# Recognition of an acylphosphatase by a nanobody

The target is the acylphosphatase of *Actinomyces graevenitzii*.

Target sequence: MRGIHAYISGRVQGVGFRYSCHQEALKYQLSGSVRNLDDGRVEVWAAGDSALMARFITWLGHGPRWAHVTDVELRELSQVQTELLRRQGEFKYGN

Starting nanobody, numbered sequentially along its chain: QVQLVESGGGLVQAGGSLRLSCAASGFTFSLSIMAWYRQAPGKEREWVAAILWGDGSTRYADSVKGRFTISRDNAKNTVYLQMNSLKPEDTAVYYCNVRYYGSSLKWLNYWGQGTQVTVSA

Computed backbone of the complex, before any changes:
């Protein structure tokens, strides 16, 4: 089990990033959330299986069709934080 | 370690075609994004195309859409850039790039040495 907190920079808002991120997270059975930030970045929280998480993180660097991701800042969550996100049982998106 | 070796550059007349190759090794391909960038003299390096190795999905800069195609060959661990309908403004050094997040704590980013493409009028 693995948890991450990420900030995604680039042409990442107004390009369907949140919707596609939600679909990608469901594909990998991840719990967490995605939202747009006022500074133009996208913020992601995710928890789930370590192997599936690696695929999700790789996708975050690619993004949906109209995106151009220039940076992904990652922080790994503690085991406690990871378990709390996993128990949420869903992947939310906002704004 | 990570090795990226570009080839296939050269001189071509406007309207012509070239195919660039990037032979790659030293990382987990299924967890990588491979890309082509280019840099013309006096300009900043610009993104051209990318491929998510795992599912083969592709992305293109607007300036090359419909003319360039990025592809991969899993058996040869090689990424290609097929460049058609070349224009003088496509003249640049073309760089192969890989980004991946494996078991490391950091997003890793590696570059090849580049291959020159020159498009004459």
């Amino acid at each position: 089990m693995r948890g991450i907190h990420a900030y995604i920079s680039g042409r990442v808002q107004g390009v369907g990033f949140r919707y596609s991120c939600h679909q990608e997270a469901l594909k990998y059975q991840l719990s967490g959330s995605v939202r747009n930030l006022d500074d133009g970045r996208v913020e992601v929280w995710a928890a789930g299986d370590s192997a599936l998480m690696a695929r999700f993180i790789t996708w975050l660097g690619h993004g949906p069709r109209w995106a151009h991701v220039t940076d992904v800042e990652l922080r790994e969550l503690s085991q406690v934080q990871t378990e709390l996100l996993r128990r949420q049982g869903e992947f939310k998106y906002g704004n | 370690q990570v090795q990226l070796v570009e080839s296939g550059g050269g001189l071509v007349q406007a309207g012509g075609s070239l195919r660039l190759s990037c032979a790659a090794s030293g990382f987990t391909f299924s967890l990588s994004i491979m890309a082509w960038y280019r840099q013309a003299p006096g300009k900043e390096r610009e993104w051209v195309a990318a491929i998510l190795w795992g599912d083969g999905s592709t992305r293109y800069a607007d300036s090359v859409k419909g003319r360039f195609t990025i592809s991969r060959d899993n058996a040869k661990n090689t990424v290609y850039l097929q460049m058609n309908s070349l224009k003088p403004e496509d003249t640049a050094v073309y760089y192969c790039n890989v980004r991946y997040y494996g078991s490391s704590l950091k997003w890793l980013n590696y570059w090849g040495q580049g291959t020159q493409v020159t498009v004459s009028a």

All structures and effects on binding are computed predictions, plausible but unmeasured.

## 1. Positions 59 and 107

Arg59Glu and Trp107Leu, placed in the starting design, shift predicted binding very unfavorably. Originally, binder Arg59 in CDR2 hydrogen-bonds to the backbone of target Gly63 and Pro64, while Trp107 in CDR3 covers Ile57, Thr58 and Gly61 on a target helix. The variant has no reliable placement, perhaps because glutamate cannot donate those bonds and leucine covers less surface. The starting design remains the reference, the best design so far.

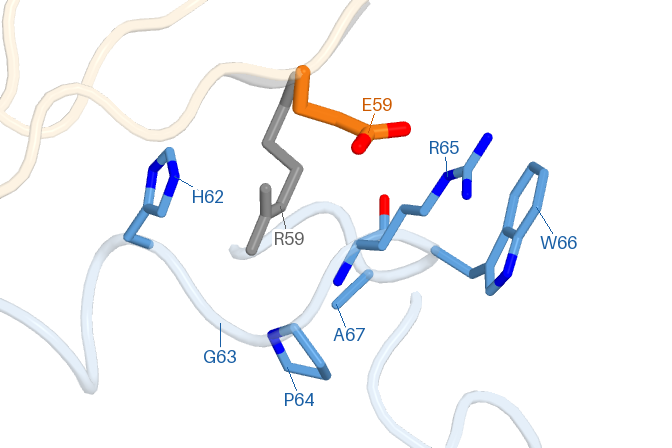
Arg59Glu overlaid on the earlier pose near target Gly63, Pro64 and Arg65, with the old side chain gray, the new one orange and target residues blue. These views use one predicted model apiece and draw its polar contacts as dashes; the text goes by what most predictions agree on, which may be fewer bonds.

## 2. Positions 31, 59 and 102

Binding is evaluated for Leu31Ile, Arg59Asp and Gly102Gln, which are predicted to hurt it severely. In the reference, Leu31 of CDR1 rests against target Ala54 and Arg55, and binder Gly102 has no steady partner. No dependable complex emerges. Aspartate lacks arginine's reach and hydrogen-bond donors, although its effect cannot be separated from the others.

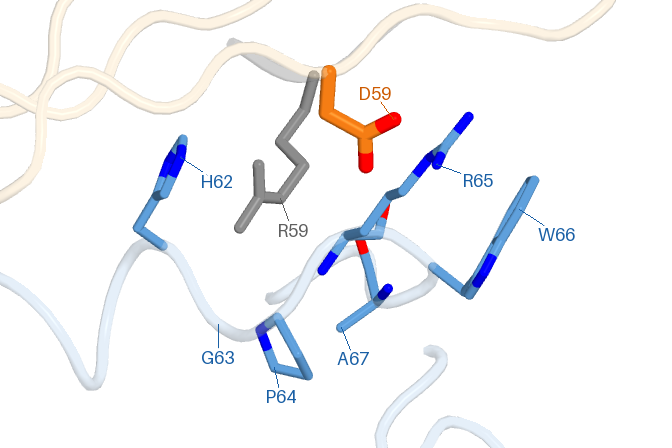
Arg59Asp overlaid on the earlier pose, beside target His62 through Ala67.

## 3. Positions 101 and 107

The Tyr101Phe and Trp107Leu variant looks, in prediction, like a far worse binder than the reference. Binder Tyr101 lies against target Ile57 and Leu74 and hydrogen-bonds to Arg2. The substitutions remove a hydroxyl and a broad aromatic ring from CDR3, and either loss could explain why the variant finds no settled position.

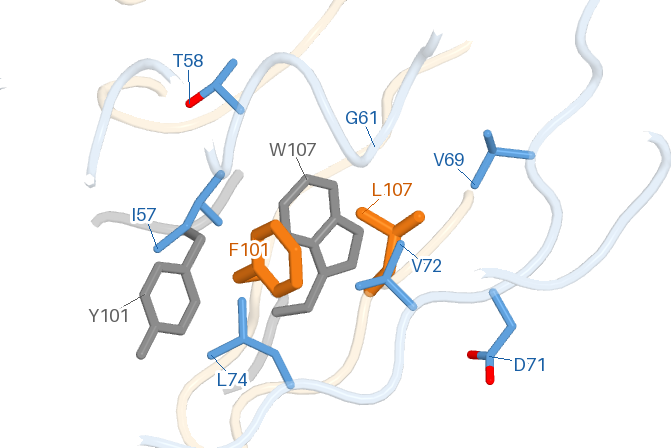
Tyr101Phe and Trp107Leu near target Ile57, Gly61, Val72 and Leu74.

## 4. Positions 59 and 99

When Arg59Gln and Arg99Lys are introduced, the modelled complex is much weaker. Binder Arg99 only grazes target Gly61, Val69 and Thr70, and lysine preserves its charge. Glutamine can donate hydrogen bonds at position 59, but it is neutral and may be too short. The variant's geometry is too uncertain to confirm this.

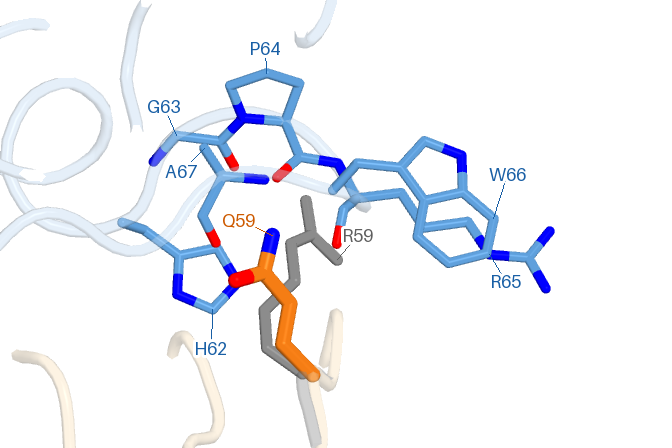
Arg59Gln superimposed on the earlier pose, near target His62, Gly63 and Pro64.

## 5. Positions 31, 59 and 99

Together, Leu31Val, Arg59Leu and Arg99Thr push predicted binding downward. Binder Arg59 stretches along target His62, Pro64 and Arg65. Leucine could keep some of this nonpolar contact, but not the side-chain hydrogen bonds. With no trustworthy placement, the contacts do not explain why the loss is milder than in the earlier trials.

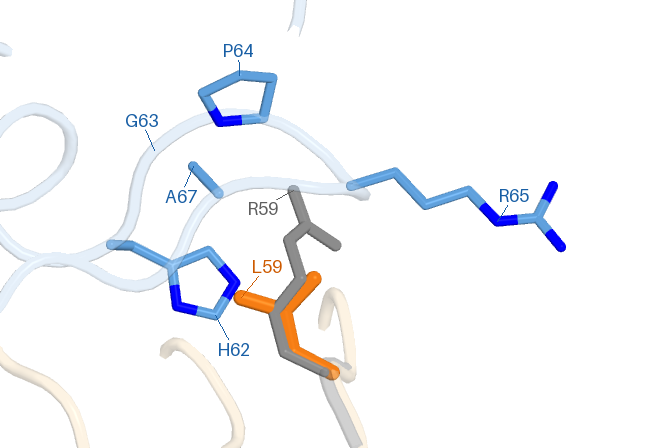
Arg59Leu overlaid on the earlier pose, near target His62, Pro64 and Arg65.

## 6. Positions 59 and 101

Arg59Pro and Tyr101Phe, placed in the reference, shift computed binding sharply for the worse. Neither new side chain can hydrogen-bond, so the links to target Gly63, Pro64 and Arg2 are presumably lost. Proline may also distort the binder's backbone. The resulting orientation is unresolved.

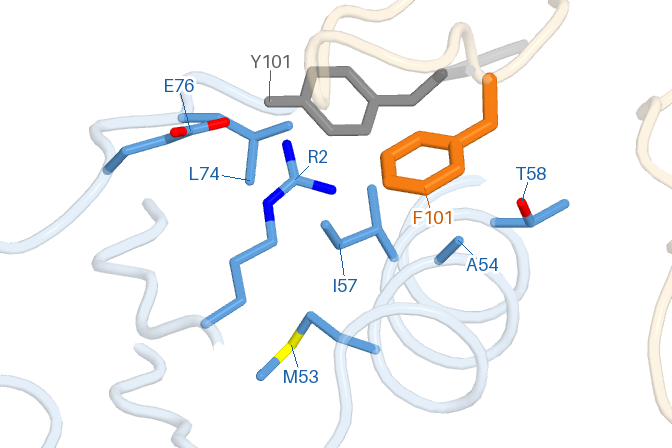
Tyr101Phe overlaid on the earlier pose, among target Arg2, Ile57 and Leu74.

## 7. Positions 31 and 101

On evaluation, Leu31Thr and Tyr101Arg greatly hurt predicted binding. Both put more polar groups where the reference meets nonpolar target residues: Ala54 for position 31, and Ile57 and Leu74 for position 101. The new arginine might also repel target Arg2, but there is no reliable complex to show it.

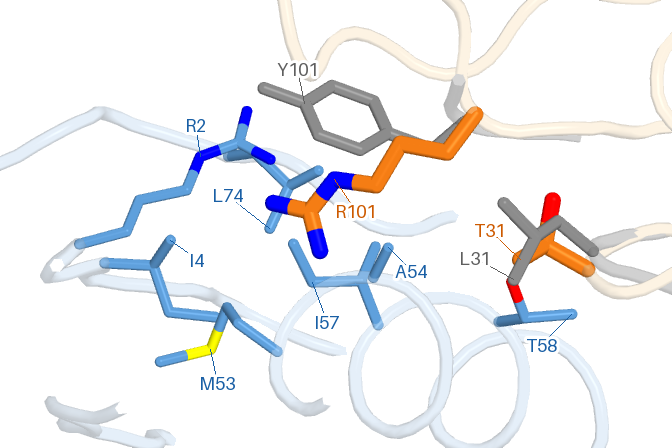
Tyr101Arg and Leu31Thr superimposed on the earlier pose, near target Arg2, Ala54, Ile57 and Leu74.

## 8. Positions 59 and 104

The Arg59Glu and Ser104Glu variant is expected to bind far worse than the reference. Binder Ser104 only brushes target Arg2, while binder Arg59 lies against target Arg65. Each glutamate could in principle find an opposite charge, yet no convincing complex forms. Nearby positive charge is apparently not enough to repay the loss of Arg59's contacts.

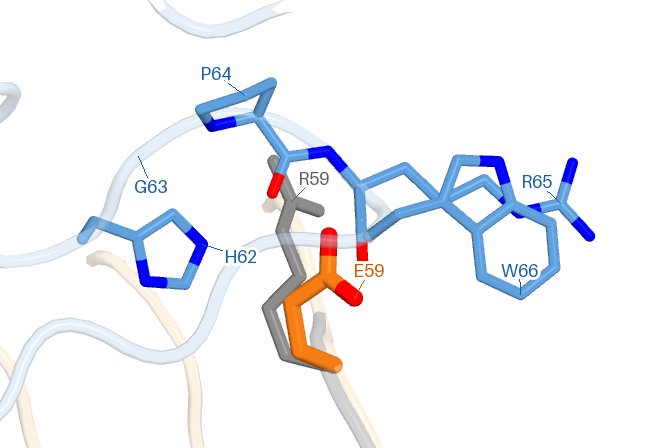
Arg59Glu overlaid on the earlier pose, beside target His62 through Trp66.

## 9. Positions 31 and 52

When Leu31Trp and Leu52Val are introduced, the predicted complex is weaker. Both binder leucines meet the target helix, Leu31 at Ala54 and Arg55, and Leu52 of CDR2 at His62. Tryptophan may crowd one end while valine falls short of the other, though the variant's placement is uncertain.

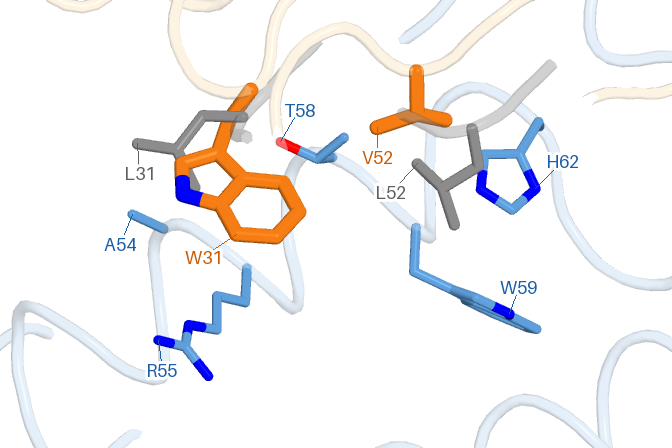
Leu31Trp and Leu52Val along target Ala54, Arg55, Thr58 and His62.

## 10. Positions 50 and 107

Ala50Ser and Trp107Tyr push predicted binding upward. Binder position 50, in CDR2, only grazes target His62 before and after. Tyr107 gives up tryptophan's contacts with target Ile57 and Thr58, but stays against Gly61, hydrogen-bonds to its backbone and reaches Val72. A single ring may fit better between helix and strand, although the serine could contribute. Both substitutions are carried into the new reference.

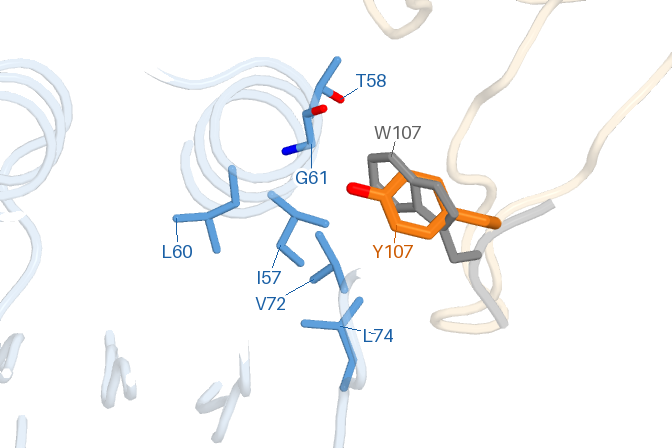
Trp107Tyr among target Ile57, Thr58, Gly61 and Val72.

## 11. Positions 31 and 101

Leu31Phe and Tyr101Phe, placed in this reference, shift modelled binding unfavorably. Binder Phe31 loses leucine's hold on target Ala54 and Arg55 and merely skims Thr58, suggesting that a ring fits poorly there. Phe101 keeps target Ile57 and Leu74 and exchanges Thr58 for Val72. The nanobody moves: its Ser57 loses hydrogen bonds to target His62, while its Arg59 gains bonds to that histidine and its Tyr37 bonds to target His68.

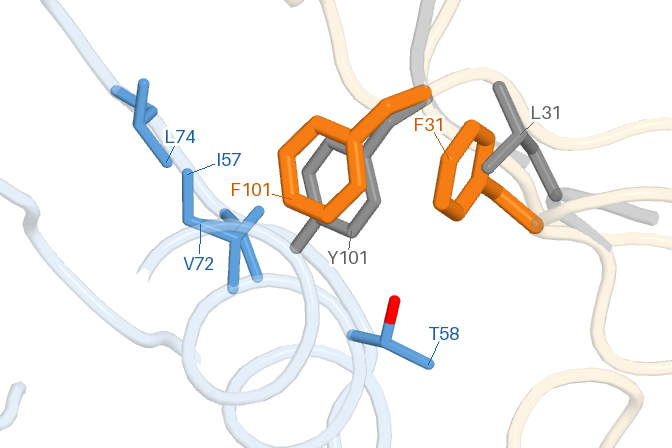
Tyr101Phe and Leu31Phe near target Ile57, Thr58, Val72 and Leu74, with the old binder laid onto the new pose.

## 12. Positions 59 and 101

Binding is computed for Arg59Gly and Tyr101Phe, which hurt it. Lacking a side chain, binder Gly59 keeps none of arginine's contacts with target His62 through Arg65. The nanobody shifts, and its framework Trp47 moves from target His68 to Arg65. Phe101 still lies among target Ile57, Gly61, Val72 and Leu74, so the missing arginine is a plausible but unproven cause.

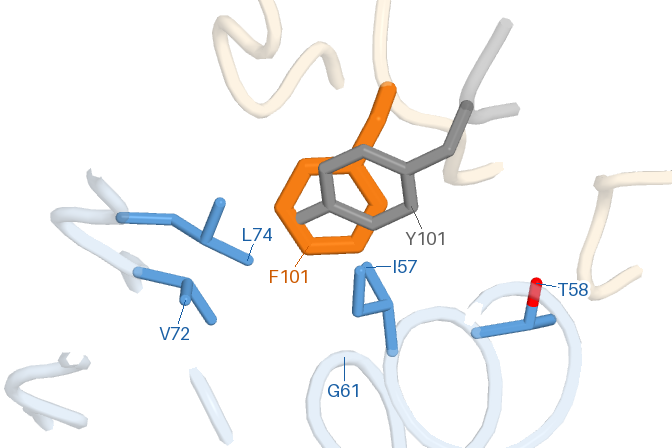
Tyr101Phe among target Ile57, Gly61, Val72 and Leu74.

## 13. Positions 33 and 52

The Ile33Val and Leu52Ile variant is predicted to be a far worse binder than the reference. Binder Ile33 in CDR1 covers target Gly61 and His62, and Leu52 meets the same histidine. Shortening one side chain and moving the branch of the other leaves no secure placement, which suggests that the fit around His62 depends closely on shape.

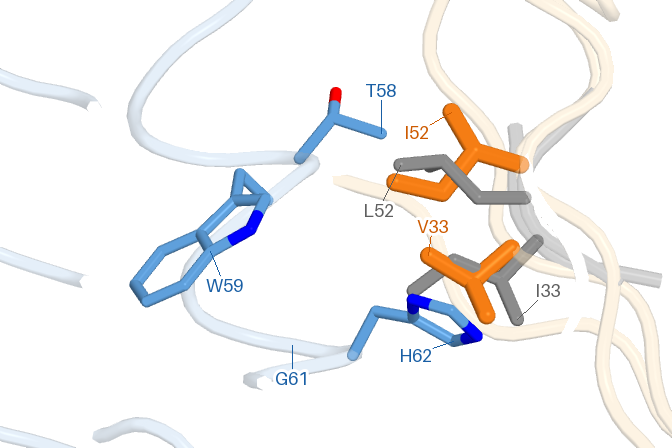
Ile33Val and Leu52Ile beside target Thr58, Trp59, Gly61 and His62.

## 14. Positions 101 and 105

When Tyr101Ala and Leu105Asn are introduced, the computed complex is much weaker. In the reference, Tyr101 spans target Ile57, Thr58 and Leu74, and binder Leu105 leans on target Glu76. Alanine removes the ring and asparagine is polar, so CDR3 probably loses much of its nonpolar grip. No clear binding orientation remains.

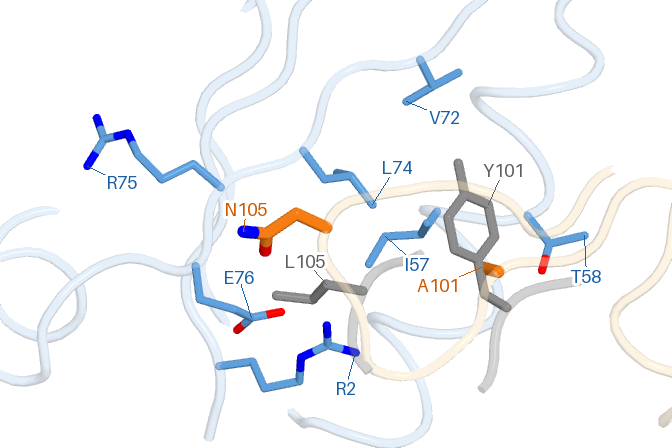
Leu105Asn and Tyr101Ala near target Ile57, Leu74 and Glu76.

## 15. Positions 30 and 107

Together, Ser30Asp and Tyr107Phe push expected binding upward. Binder Ser30 in CDR1 has no steady contact, whereas Asp30 lightly touches the oppositely charged target Arg55. Phe107 forfeits the hydrogen bond to target Gly61, but keeps contact with Gly61 and Val72 and adds Ile57 and Thr58. The hydroxyl thus seems dispensable, although neither substitution can be credited alone. Both pass into the new reference.

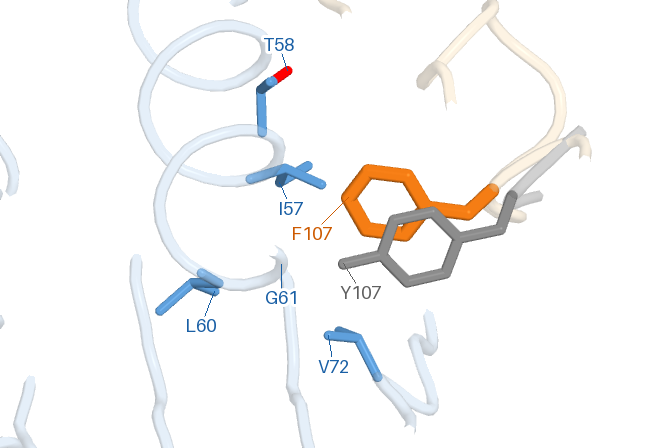
Tyr107Phe among target Ile57, Thr58, Gly61 and Val72.

## 16. Positions 30, 99 and 107

Asp30Leu, Arg99Val and Phe107Ile, placed in the reference, shift predicted binding very unfavorably. They remove the charge near target Arg55, the binder arginine that now hydrogen-bonds to the backbone of target Gly61, and the ring over that glycine. A flat ring may suit the exposed backbone better than a branched chain, but the variant cannot be placed well enough to tell these losses apart.

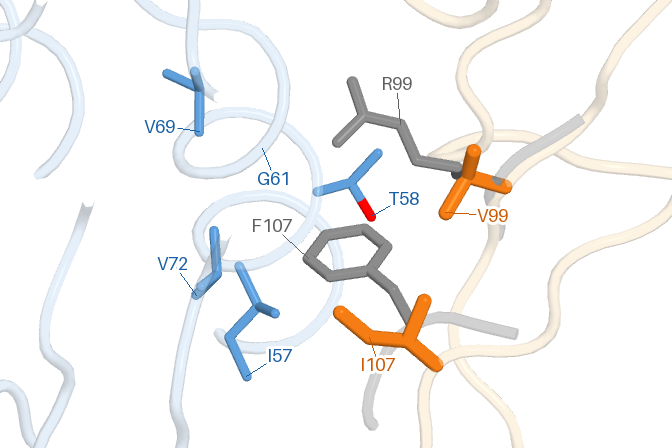
Phe107Ile and Arg99Val overlaid on the earlier pose, near target Gly61, Val69 and Val72.

## 17. Positions 30, 31 and 101

On evaluation, Asp30Ser, Leu31Tyr and Tyr101Phe badly hurt modelled binding. Binder positions 30 and 31 both leave target Arg55, with Tyr31 instead meeting Ala54 and Ile57 and hydrogen-bonding to Arg2. Phe101 loses tyrosine's bond to that same Arg2. The nanobody also shifts, breaking the bonds from its Ser57 to target His62. The new contacts apparently fail to compensate.

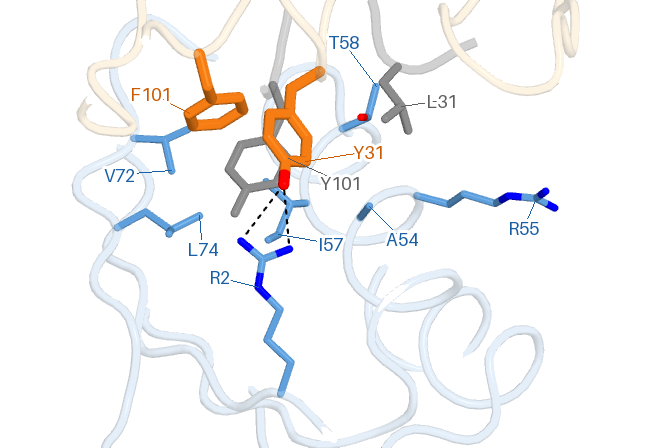
Tyr101Phe and Leu31Tyr near target Arg2, Ala54, Arg55 and Ile57.

## 18. Positions 28, 31 and 102

The Thr28Asp, Leu31Met and Gly102Asp variant looks, in prediction, like a better binder than the reference. Binder Met31 keeps target Ala54 and trades Arg55 for the nonpolar Ile57. Positions 28 and 102 have no steady contacts before or after, so any role they play is unexplained.

The nanobody shifts, losing the contact of its Trp47 with target His68 and the bonds of its Ser57 to His62. In return, its Asp30 backbone hydrogen-bonds to target Arg55, its Ser50 bonds to His62, and its Ile33 reaches Thr58. Flexible methionine may accommodate this arrangement better than a rigid ring, but it is not tested alone. All three substitutions are kept.

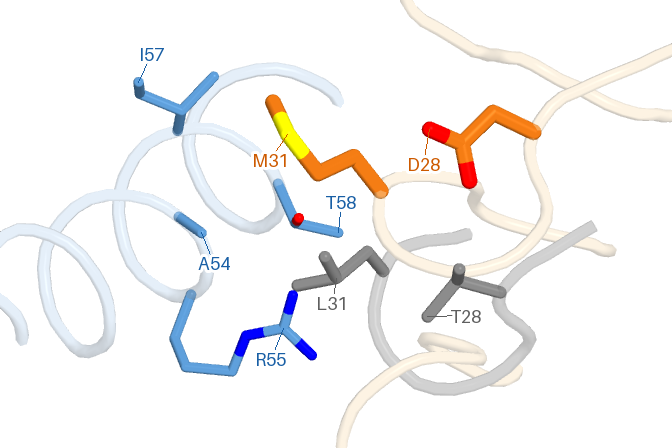
Leu31Met and Thr28Asp with target Ala54, Arg55, Ile57 and Thr58.

## The resulting design and what the target favors

The best design overall comes from trial 18: QVQLVESGGGLVQAGGSLRLSCAASGFDFDMSIMAWYRQAPGKEREWVASILWGDGSTRYADSVKGRFTISRDNAKNTVYLQMNSLKPEDTAVYYCNVRYYDSSLKFLNYWGQGTQVTVSA

It carries Thr28Asp, Ser30Asp, Leu31Met, Ala50Ser, Gly102Asp and Trp107Phe. Its interface is modelled with confidence, and it is predicted to bind far better than the starting nanobody.

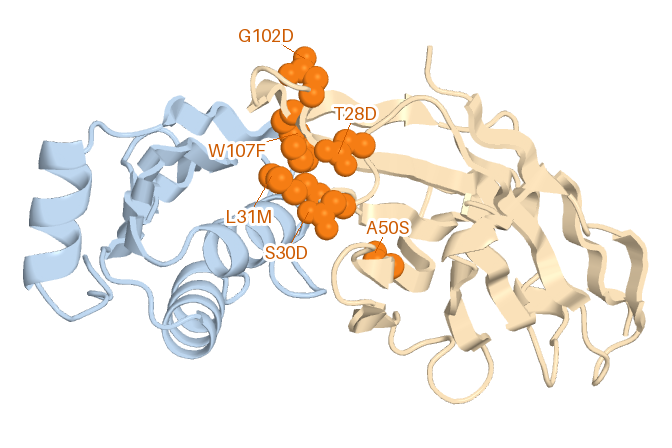
The whole final complex, with the target pale blue, the binder pale orange and side chains that differ from the start as orange spheres.

The predictions favor a binder that covers the target helix from Ala54 to His62 and the neighboring strand from Thr70 to Glu76. Along the helix, they favor an acidic residue at binder position 30, which ends in a salt bridge with target Arg55, and a flexible nonpolar chain at 31. Binder Ile33, Trp47, Leu52 and Arg59 surround target His62, and a small hydroxyl-bearing residue at 50 adds a hydrogen bond.

In CDR3, the favored residues are phenylalanine at 107, over target Gly61 and Val72, and leucine at 105, against target Leu74 and Glu76. Binder Arg99 and Tyr101 hydrogen-bond to the target backbone at Gly61 and Ile57, respectively.

The predictions disfavor replacing binder Arg59, Arg99 or Tyr101, placing an aromatic ring at 31 or an aliphatic chain at 107, and reshaping positions 33 and 52 together. Because every trial combines substitutions, these preferences are inferred from patterns, and those that recur are the best supported.